# Reading an antibody interface on a RelE/ParE toxin

The target is a RelE/ParE family toxin, or possibly one domain of it, from a type II toxin-antitoxin system of an Anaerolineales bacterium. The site is mostly helical, mixing charged side chains with hydrophobic ones. The binder is an antibody Fv with a heavy chain (HC) and a light chain (LC).

Target sequence: MKAKILWLESALQDLEALSAKDIDLILRRVDLLSTFSFMGAPMLFDEWEGYRQLICGNQRVIYQVLEDGKIIEIAYIRHTCQHL

Starting design: VH: EVQLQQSGPELVQPGASVKISCKTSGYNSSLRTIHWVKQSHGKSLEWIGGIQALKVKASYKQSFKDKATLTVDKSSSTAYMELNSLTSEDSAVYYCATLLFIYWGQGTLVTVSA VL: DILLTQSPAILSVSPGERVSFSCRASQSVSNELHWFQQRINGSPRLLIEYASTLLSGIPSRFSGSGSGTDFTLTINSVESEDIADYYCQQDYSDVITFGSGTKLEIK

In silico complex, binder last:
């Protein structure tokens, strides 16, 4: 089953601030979520309930699996050294 | 699946310009870098530059800064490379590539003839 | 620009033999060295990324090793379909460069 990838405006703004190489690396790894929606680890803090994180180099892709796995919603991109 | 379809071969006169297209399908190319690569007959691959469609920002190898212009049309998922002031040294096959060079177009032959 | 020097320019081997391709960078590129195959009249095809990671769909007879400045692509048992030119590429720097290439011939 292939999920559709939906990019929220917040994630696009975060993505645009990165280098071209980092953007392309993230996009490649995010593409895998269409097939392996749960490959990212759950985020365990209350304010992040329902979110998962996918590590891409020095960046963390924060996303949700919605519509019974039919939609992957990319919400934020944060540097792995940033505190959430 | 990402597929890149390039425009057909070009036979052009010296001093002219040519614009090569690279249309992506099976993916939203408005977020990806499209790279352009030159290969003269019997020679190695030479990176010309790349355009990051999300940032709408092109980067060029220095030797191509005055030769090539990279643009993108997000609504049609098409990237373009324009080569100006053509000489016989510009005769080559030109490739587009995306997703960190995993996907390549079929190549566009440009022949600059007298 | 980071120069990638490939040697030898031509490798001529018999089917079933093991062959190795050398790529040397003029300065360290860490593990950001990638290998491409180009058959006659074909587009380049990525075989190995990040020195040693085999792309999906590439036969397991291909492998890569190295880091820093010295890199090797190896075909364990050459097959006739492996007749091609082979290029290394670095994207460690903002200016991407390719090696001069090694042509593989089958006797």
């Amino acid at each position: 089953m292939k999920a559709k990838i939906l990019w929220l405006e917040s994630a696009l703004q975060d993505l645009e601030a990165l280098s071209a190489k980092d953007i392309d690396l993230i996009l490649r790894r995010v593409d895998l979520l269409s097939t392996f929606s749960f490959m990212g680890a759950p985020m365990l803090f209350d304010e992040w309930e329902g979110y998962r994180q996918l590590i891409c180099g020095n960046q963390r892709v924060i996303y949700q699996v919605l519509e019974d796995g039919k939609i992957i919603e990319i919400a934020y991109i944060r540097h792995t050294c940033q505190h959430l | 699946e990402v597929q890149l379809q390039q425009s057909g071969p070009e036979l052009v006169q010296p001093g002219a310009s040519v614009k090569i297209s690279c249309k992506t399908s099976g993916y939203n190319s408005s977020l990806r870098t499209i790279h352009w690569v030159k290969q003269s007959h019997g020679k190695s691959l030479e990176w010309i530059g790349g355009i990051q469609a999300l940032k709408v920002k092109a980067s060029y190898k220095q030797s191509f800064k005055d030769k090539a212009t990279l643009t993108v049309d997000k609504s049609s998922s098409t990237a373009y490379m324009e080569l100006n002031s053509l000489t016989s040294e510009d005769s080559a096959v030109y490739y587009c590539a995306t997703l960190l060079f995993i996907y390549w177009g079929q190549g566009t032959l440009v022949t600059v003839s007298a | 620009d980071i120069l990638l020097t490939q040697s030898p320019a031509i490798l001529s081997v018999s089917p079933g033999e093991r062959v190795s391709f050398s790529c040397r960078a003029s300065q360290s590129v860490s593990n950001e060295l990638h290998w491409f195959q180009q058959r006659i009249n074909g587009s380049p095809r990525l075989l190995i990324e990040y020195a040693s990671t085999l792309l999906s769909g590439i036969p397991s007879r291909f492998s890569g090793s190295g880091s820093g400045t010295d890199f090797t692509l190896t075909i364990n048992s050459v097959e006739s379909e492996d007749i091609a030119d082979y290029y290394c590429q670095q994207d460690y720097s903002d200016v991407i460069t390719f090696g001069s290439g090694t042509k593989l011939e089958i006797k």

Every structure and binding effect here is computed, and none is measured. Numbering runs sequentially along each chain rather than by an antibody scheme. Binder residues are marked HC or LC, and all others belong to the target.

Initially, HC CDR-H1 reaches W7, L12, L27, D24 and D31. CDR-H2 covers the stretch from L15 to I23, and CDR-H3 lies against D24, L25 and R28. Acidic LC residues pair with K21 and R28. This design is our first lead.

## Trial 1

Note on HC L54->N with HC I102->D: predicted binding drops sharply. In the lead, HC L54 rests against L15 and E16, and HC I102 against R28. Both swaps trade hydrophobic surface for polarity. Aspartate could in principle pair with R28, but the variant has no reliable pose to show it.

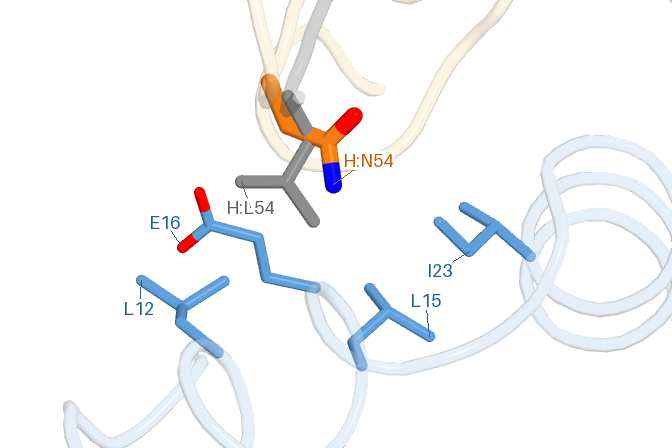
HC L54->N laid onto the earlier design's pose near L15 and E16, with the old side chain gray, the new one orange and target residues blue. Throughout, dashed lines are the polar contacts of just the one model drawn; the text follows the consensus of the predictions, so the two can differ.

## Trial 2

The model says HC L54->N with LC E32->W greatly weakens the interface. The leucine is lost again, and tryptophan cannot reproduce the salt bridge from LC E32 to K21. The complex is too uncertain to divide the blame.

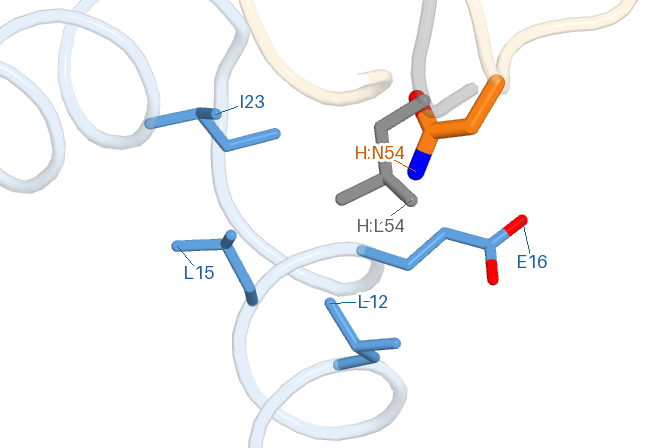
HC L54->N laid onto the earlier design's pose, beside L12, L15, E16 and I23.

## Trial 3

Judged against the current lead, HC L54->F with HC L100->Y gives much poorer predicted binding. HC L100 normally lies against D24 and L25. Rings are broader and stiffer than leucine and may not fit these spots, though no trustworthy pose confirms that.

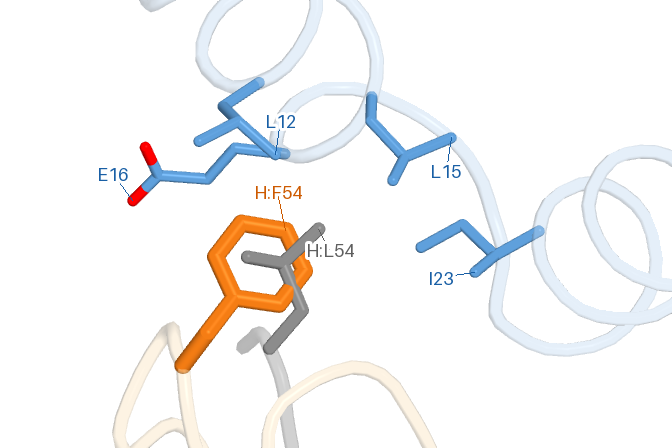
HC L54->F with L12, L15, E16 and I23.

## Trial 4

In the modelled complex, the HC Q52->D, LC D91->G variant binds far less favorably than the current lead. HC Q52 sits against A20 and I23, where aspartate would bring negative charge near D24. Glycine removes the LC D91 salt bridge to K21. Both are plausible costs, but the variant cannot be placed with confidence.

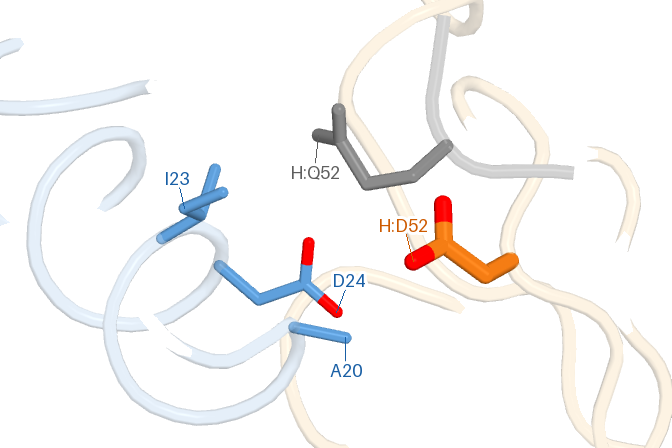
HC Q52->D with A20, I23 and D24.

## Trial 5

Let's talk about HC L31->G with LC Y50->M. The pair badly hurts predicted binding. HC L31 covers the hydrophobic patch of W7, L12 and L27, whereas LC Y50 only grazes L25. Leaving that patch bare seems the likelier cost, although no clear pose emerges.

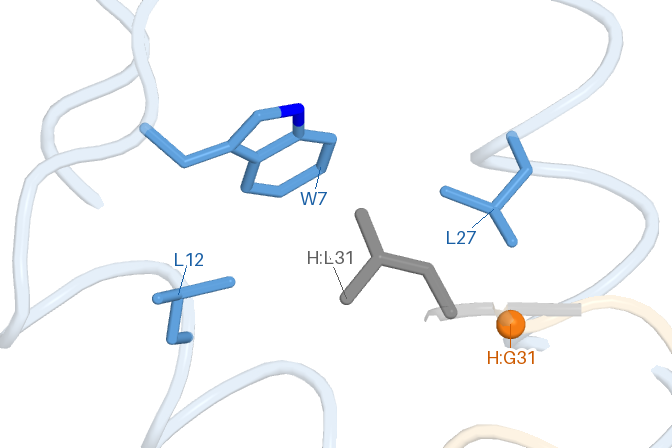
HC L31->G with W7, L12 and L27.

## Trial 6

Note on HC Q52->N with HC L100->G: predicted binding falls steeply. Asparagine keeps the amide but has less reach toward A20 and I23, while glycine leaves no side chain against D24 and L25. The docking is unresolved, so lost contact is only an inference.

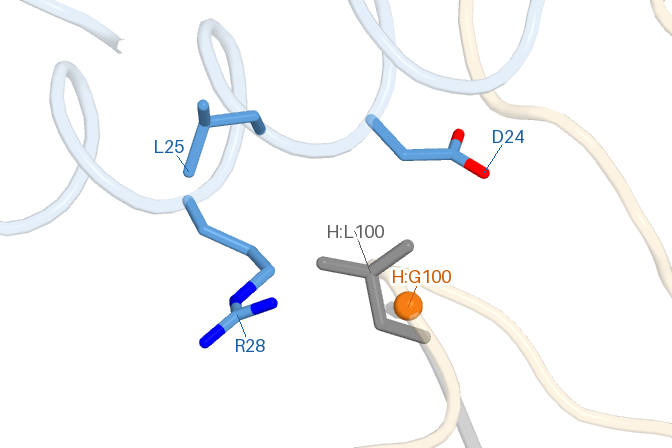
HC L100->G with D24, L25 and R28.

## Trial 7

The model says HC L31->I with LC E32->M weakens the interface, though less severely than the preceding swaps. Isoleucine stays hydrophobic but branches closer to the backbone, which may alter its fit against W7, L12 and L27. Methionine forfeits the charge pairing with K21. Again the pose is unreliable.

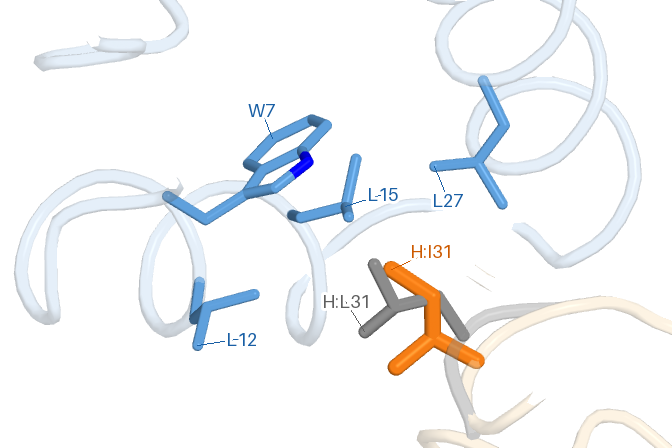
HC L31->I with W7, L12, L15 and L27.

## Trial 8

Judged against the current lead, HC Y27->L with LC E49->L greatly diminishes predicted binding. Leucine can supply neither the HC Y27 hydrogen bond to D31 nor the salt bridge from framework residue LC E49 to R28. Two charged target residues probably lose partners, and no convincing arrangement appears.

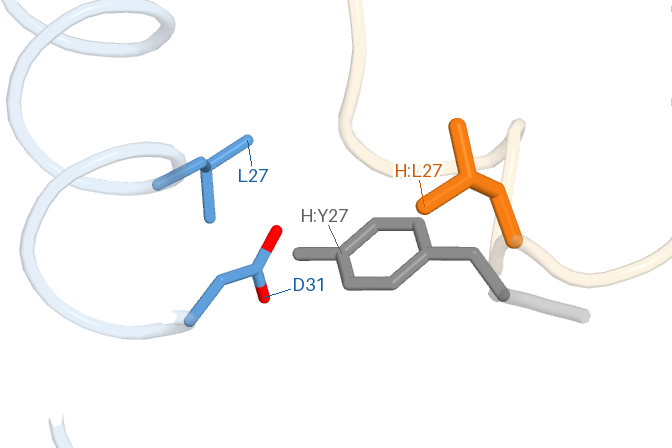
HC Y27->L with L27 and D31.

## Trial 9

In the modelled complex, the HC Q52->K, HC I102->W variant binds much less favorably than the current lead. Lysine brings charge to the nonpolar A20 and I23, and tryptophan adds considerable bulk beside R28. Without a dependable pose, either could be responsible.

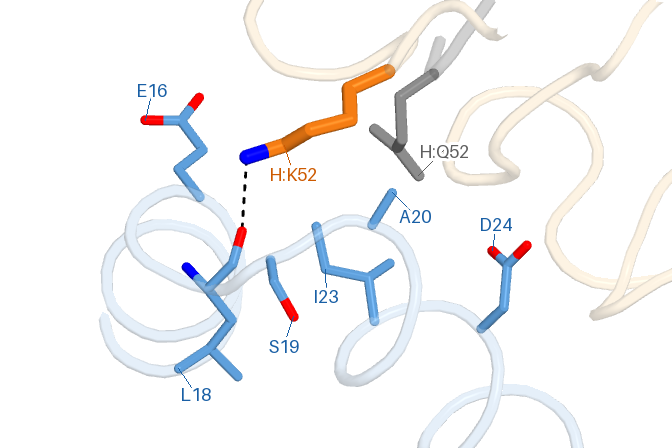
HC Q52->K with E16, L18, S19, A20, I23 and D24.

## Trial 10

Let's talk about LC Y50->W with LC Y92->F. The pair helps predicted binding and becomes the current lead. Where tyrosine only brushed L25, the larger ring of LC W50 settles against it. LC F92 gives up a faint contact with K21 and makes no lasting new one.

Elsewhere, HC K55 gains packing with E16 and HC L100 with K21, while LC D91 loses its salt bridge to K21. Better coverage of L25 is a reasonable explanation, but neither swap is tested alone.

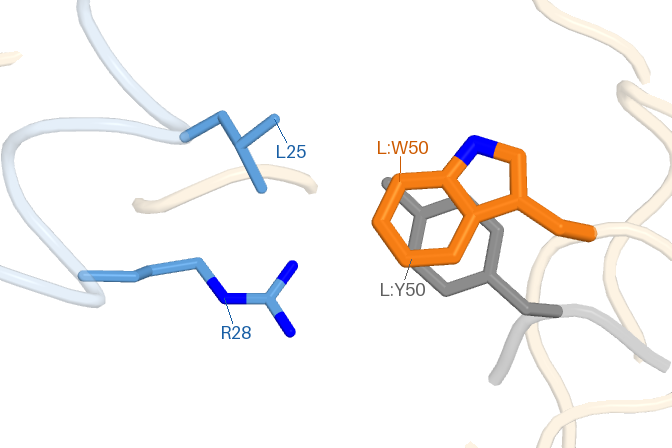
LC Y50->W with L25 and R28.

## Trial 11

Note on HC N28->V with HC T33->I: predicted binding goes far down. In the current lead, HC N28 hydrogen-bonds to W7 and lies against W7 and L27, while HC T33 bonds to D24 through both backbone and side chain. Neither replacement side chain can hydrogen-bond, which may be why no stable placement is found.

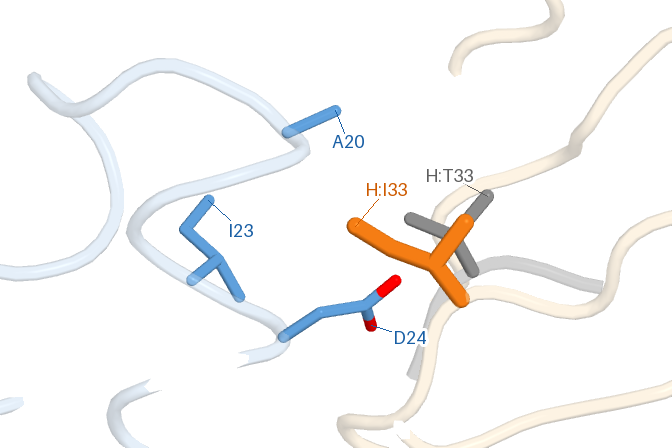
HC T33->I with A20, I23 and D24.

## Trial 12

The model says HC Q52->N with HC L54->R severely weakens the interface. Arginine might seem a good partner for E16, but it replaces the leucine packing against L15, while asparagine shortens the reach toward A20 and I23. The pose is uncertain. Polar, aromatic and charged replacements for HC L54 have all lost, always alongside another swap.

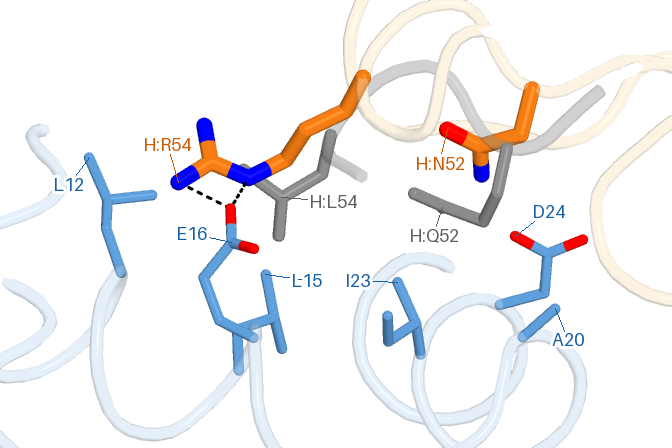
HC L54->R and HC Q52->N with L12, L15, E16, A20, I23 and D24.

## Trial 13

Judged against the current lead, HC R32->Y with HC L100->N improves predicted binding, and both swaps are carried forward. HC R32, which began with a salt bridge to D31, by now only leans on L27. Tyrosine keeps that packing and hydrogen-bonds to D31.

HC N100 gives up packing with D24 and L25, but stays against K21 and hydrogen-bonds to its backbone. Neighboring HC L99 gains packing and a backbone hydrogen bond with D24. A compact amide may suit HC position 100 better than the tyrosine or glycine tried earlier, though the two swaps share the credit.

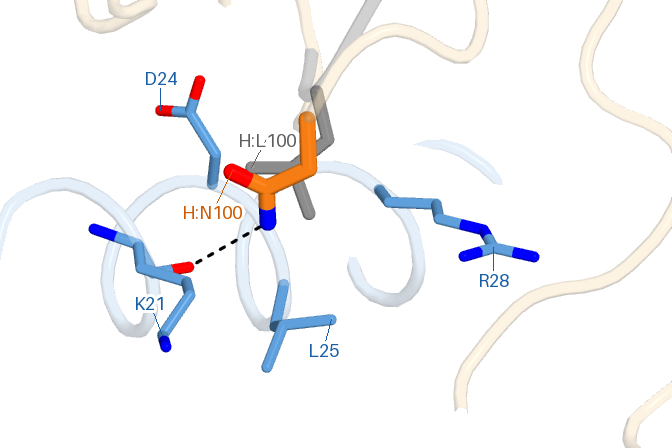
HC L100->N with K21, D24, L25 and R28.

## Trial 14

In the modelled complex, the HC L31->M, HC L99->D variant binds far less favorably than the current lead. HC M31 keeps L27 but loses W7 and L12. HC D99 forms a salt bridge with R28, yet sits close to the like-charged D24 and loses both the backbone bond to it and packing with L27.

The pose shifts, and HC Y32 and HC Q52 find new contacts, but the HC N28 bond to W7 and CDR-H2 packing on E16 disappear. The gains apparently cannot offset repulsion and lost coverage.

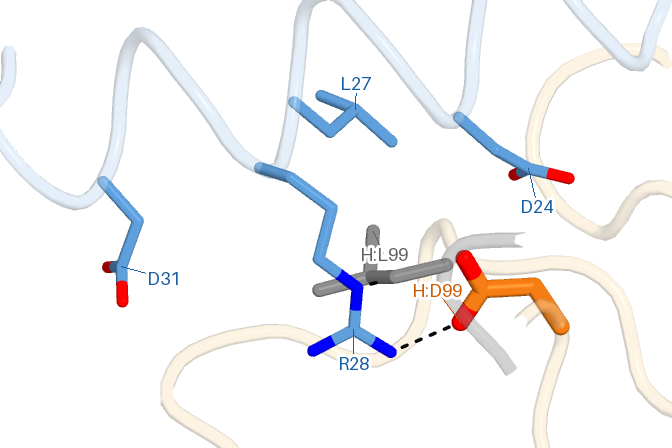
HC L99->D with D24, L27, R28 and D31.

## Trial 15

Let's talk about HC L99->Y with HC I102->Y. The pair hurts predicted binding. Both rings lie against R28, with new hydrogen bonds from HC Y99 to D31 and HC Y102 to R28. However, HC Y99 abandons D24 and L27, HC L31 slips off W7 and L12, and HC N28 loses its bond to W7. These losses seem to outweigh the added hydrogen bonds.

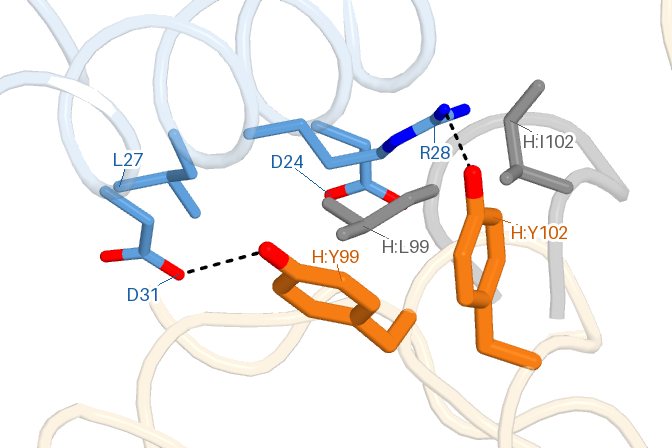
HC L99->Y and HC I102->Y with D24, L27, R28 and D31.

## Trial 16

Note on HC Q52->K with HC T98->I: predicted binding declines sharply. HC K52 hydrogen-bonds to the L18 backbone but leaves A20 and I23. HC I98 loses threonine's marginal contact with D24. Despite gains that include an HC K55 salt bridge to E16, HC N28 loses its bonds to W7 and D31, and HC Y32 comes off L27. The cost appears to spread into CDR-H1.

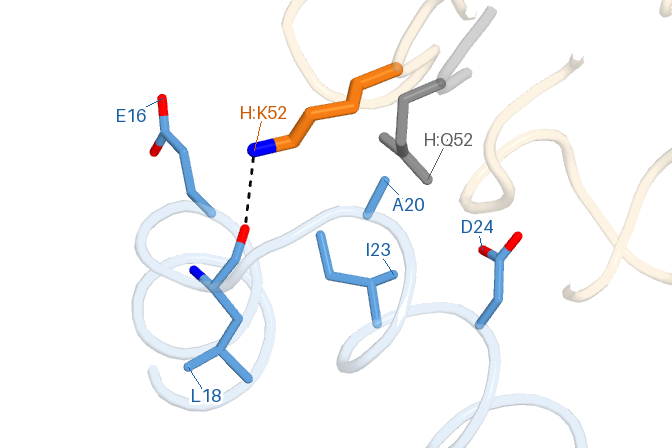
HC Q52->K with E16, L18, A20, I23 and D24.

## What this target wants

The best design comes from trial 13 and carries LC Y50->W, LC Y92->F, HC R32->Y and HC L100->N. Its predicted binding is far better than at the start, with moderate confidence in the interface.

Final design: VH: EVQLQQSGPELVQPGASVKISCKTSGYNSSLYTIHWVKQSHGKSLEWIGGIQALKVKASYKQSFKDKATLTVDKSSSTAYMELNSLTSEDSAVYYCATLNFIYWGQGTLVTVSA VL: DILLTQSPAILSVSPGERVSFSCRASQSVSNELHWFQQRINGSPRLLIEWASTLLSGIPSRFSGSGSGTDFTLTINSVESEDIADYYCQQDFSDVITFGSGTKLEIK

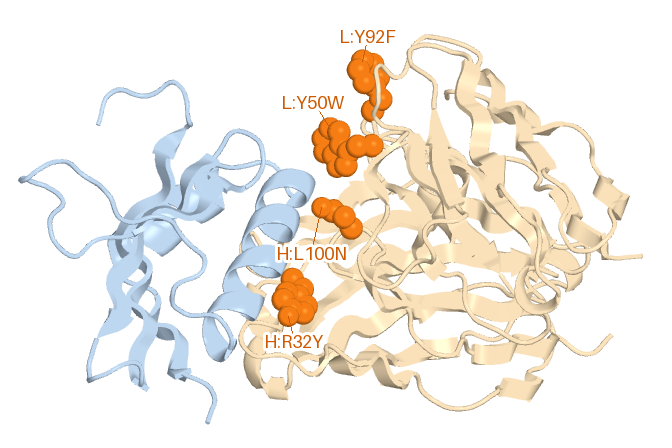
The whole final complex, with the target pale blue, the binder pale orange and side chains that differ from the start as orange spheres.

Every trial pairs two swaps, so single-position preferences remain inferences. The predictions favor leucine at HC 31 over W7, L12 and L27, at HC 54 beside L15 and E16, and at HC 99 across D24, L27 and R28. They also favor glutamine at HC 52 against A20 and I23, isoleucine at HC 102 against R28, and a broad ring at LC 50 over L25.

Around this packing, the favored design supplies hydrogen bonds: HC N28 to W7 and D31, HC Y32 to D31, HC T33 to D24, and HC K55 and HC N100 to target backbone. Acidic LC E32 and LC E49 pair with K21 and R28.

The predictions argue against stripping out those polar partners, placing an acid near D24, or gaining a salt bridge or hydrogen bond at the expense of the W7 and L12 patch.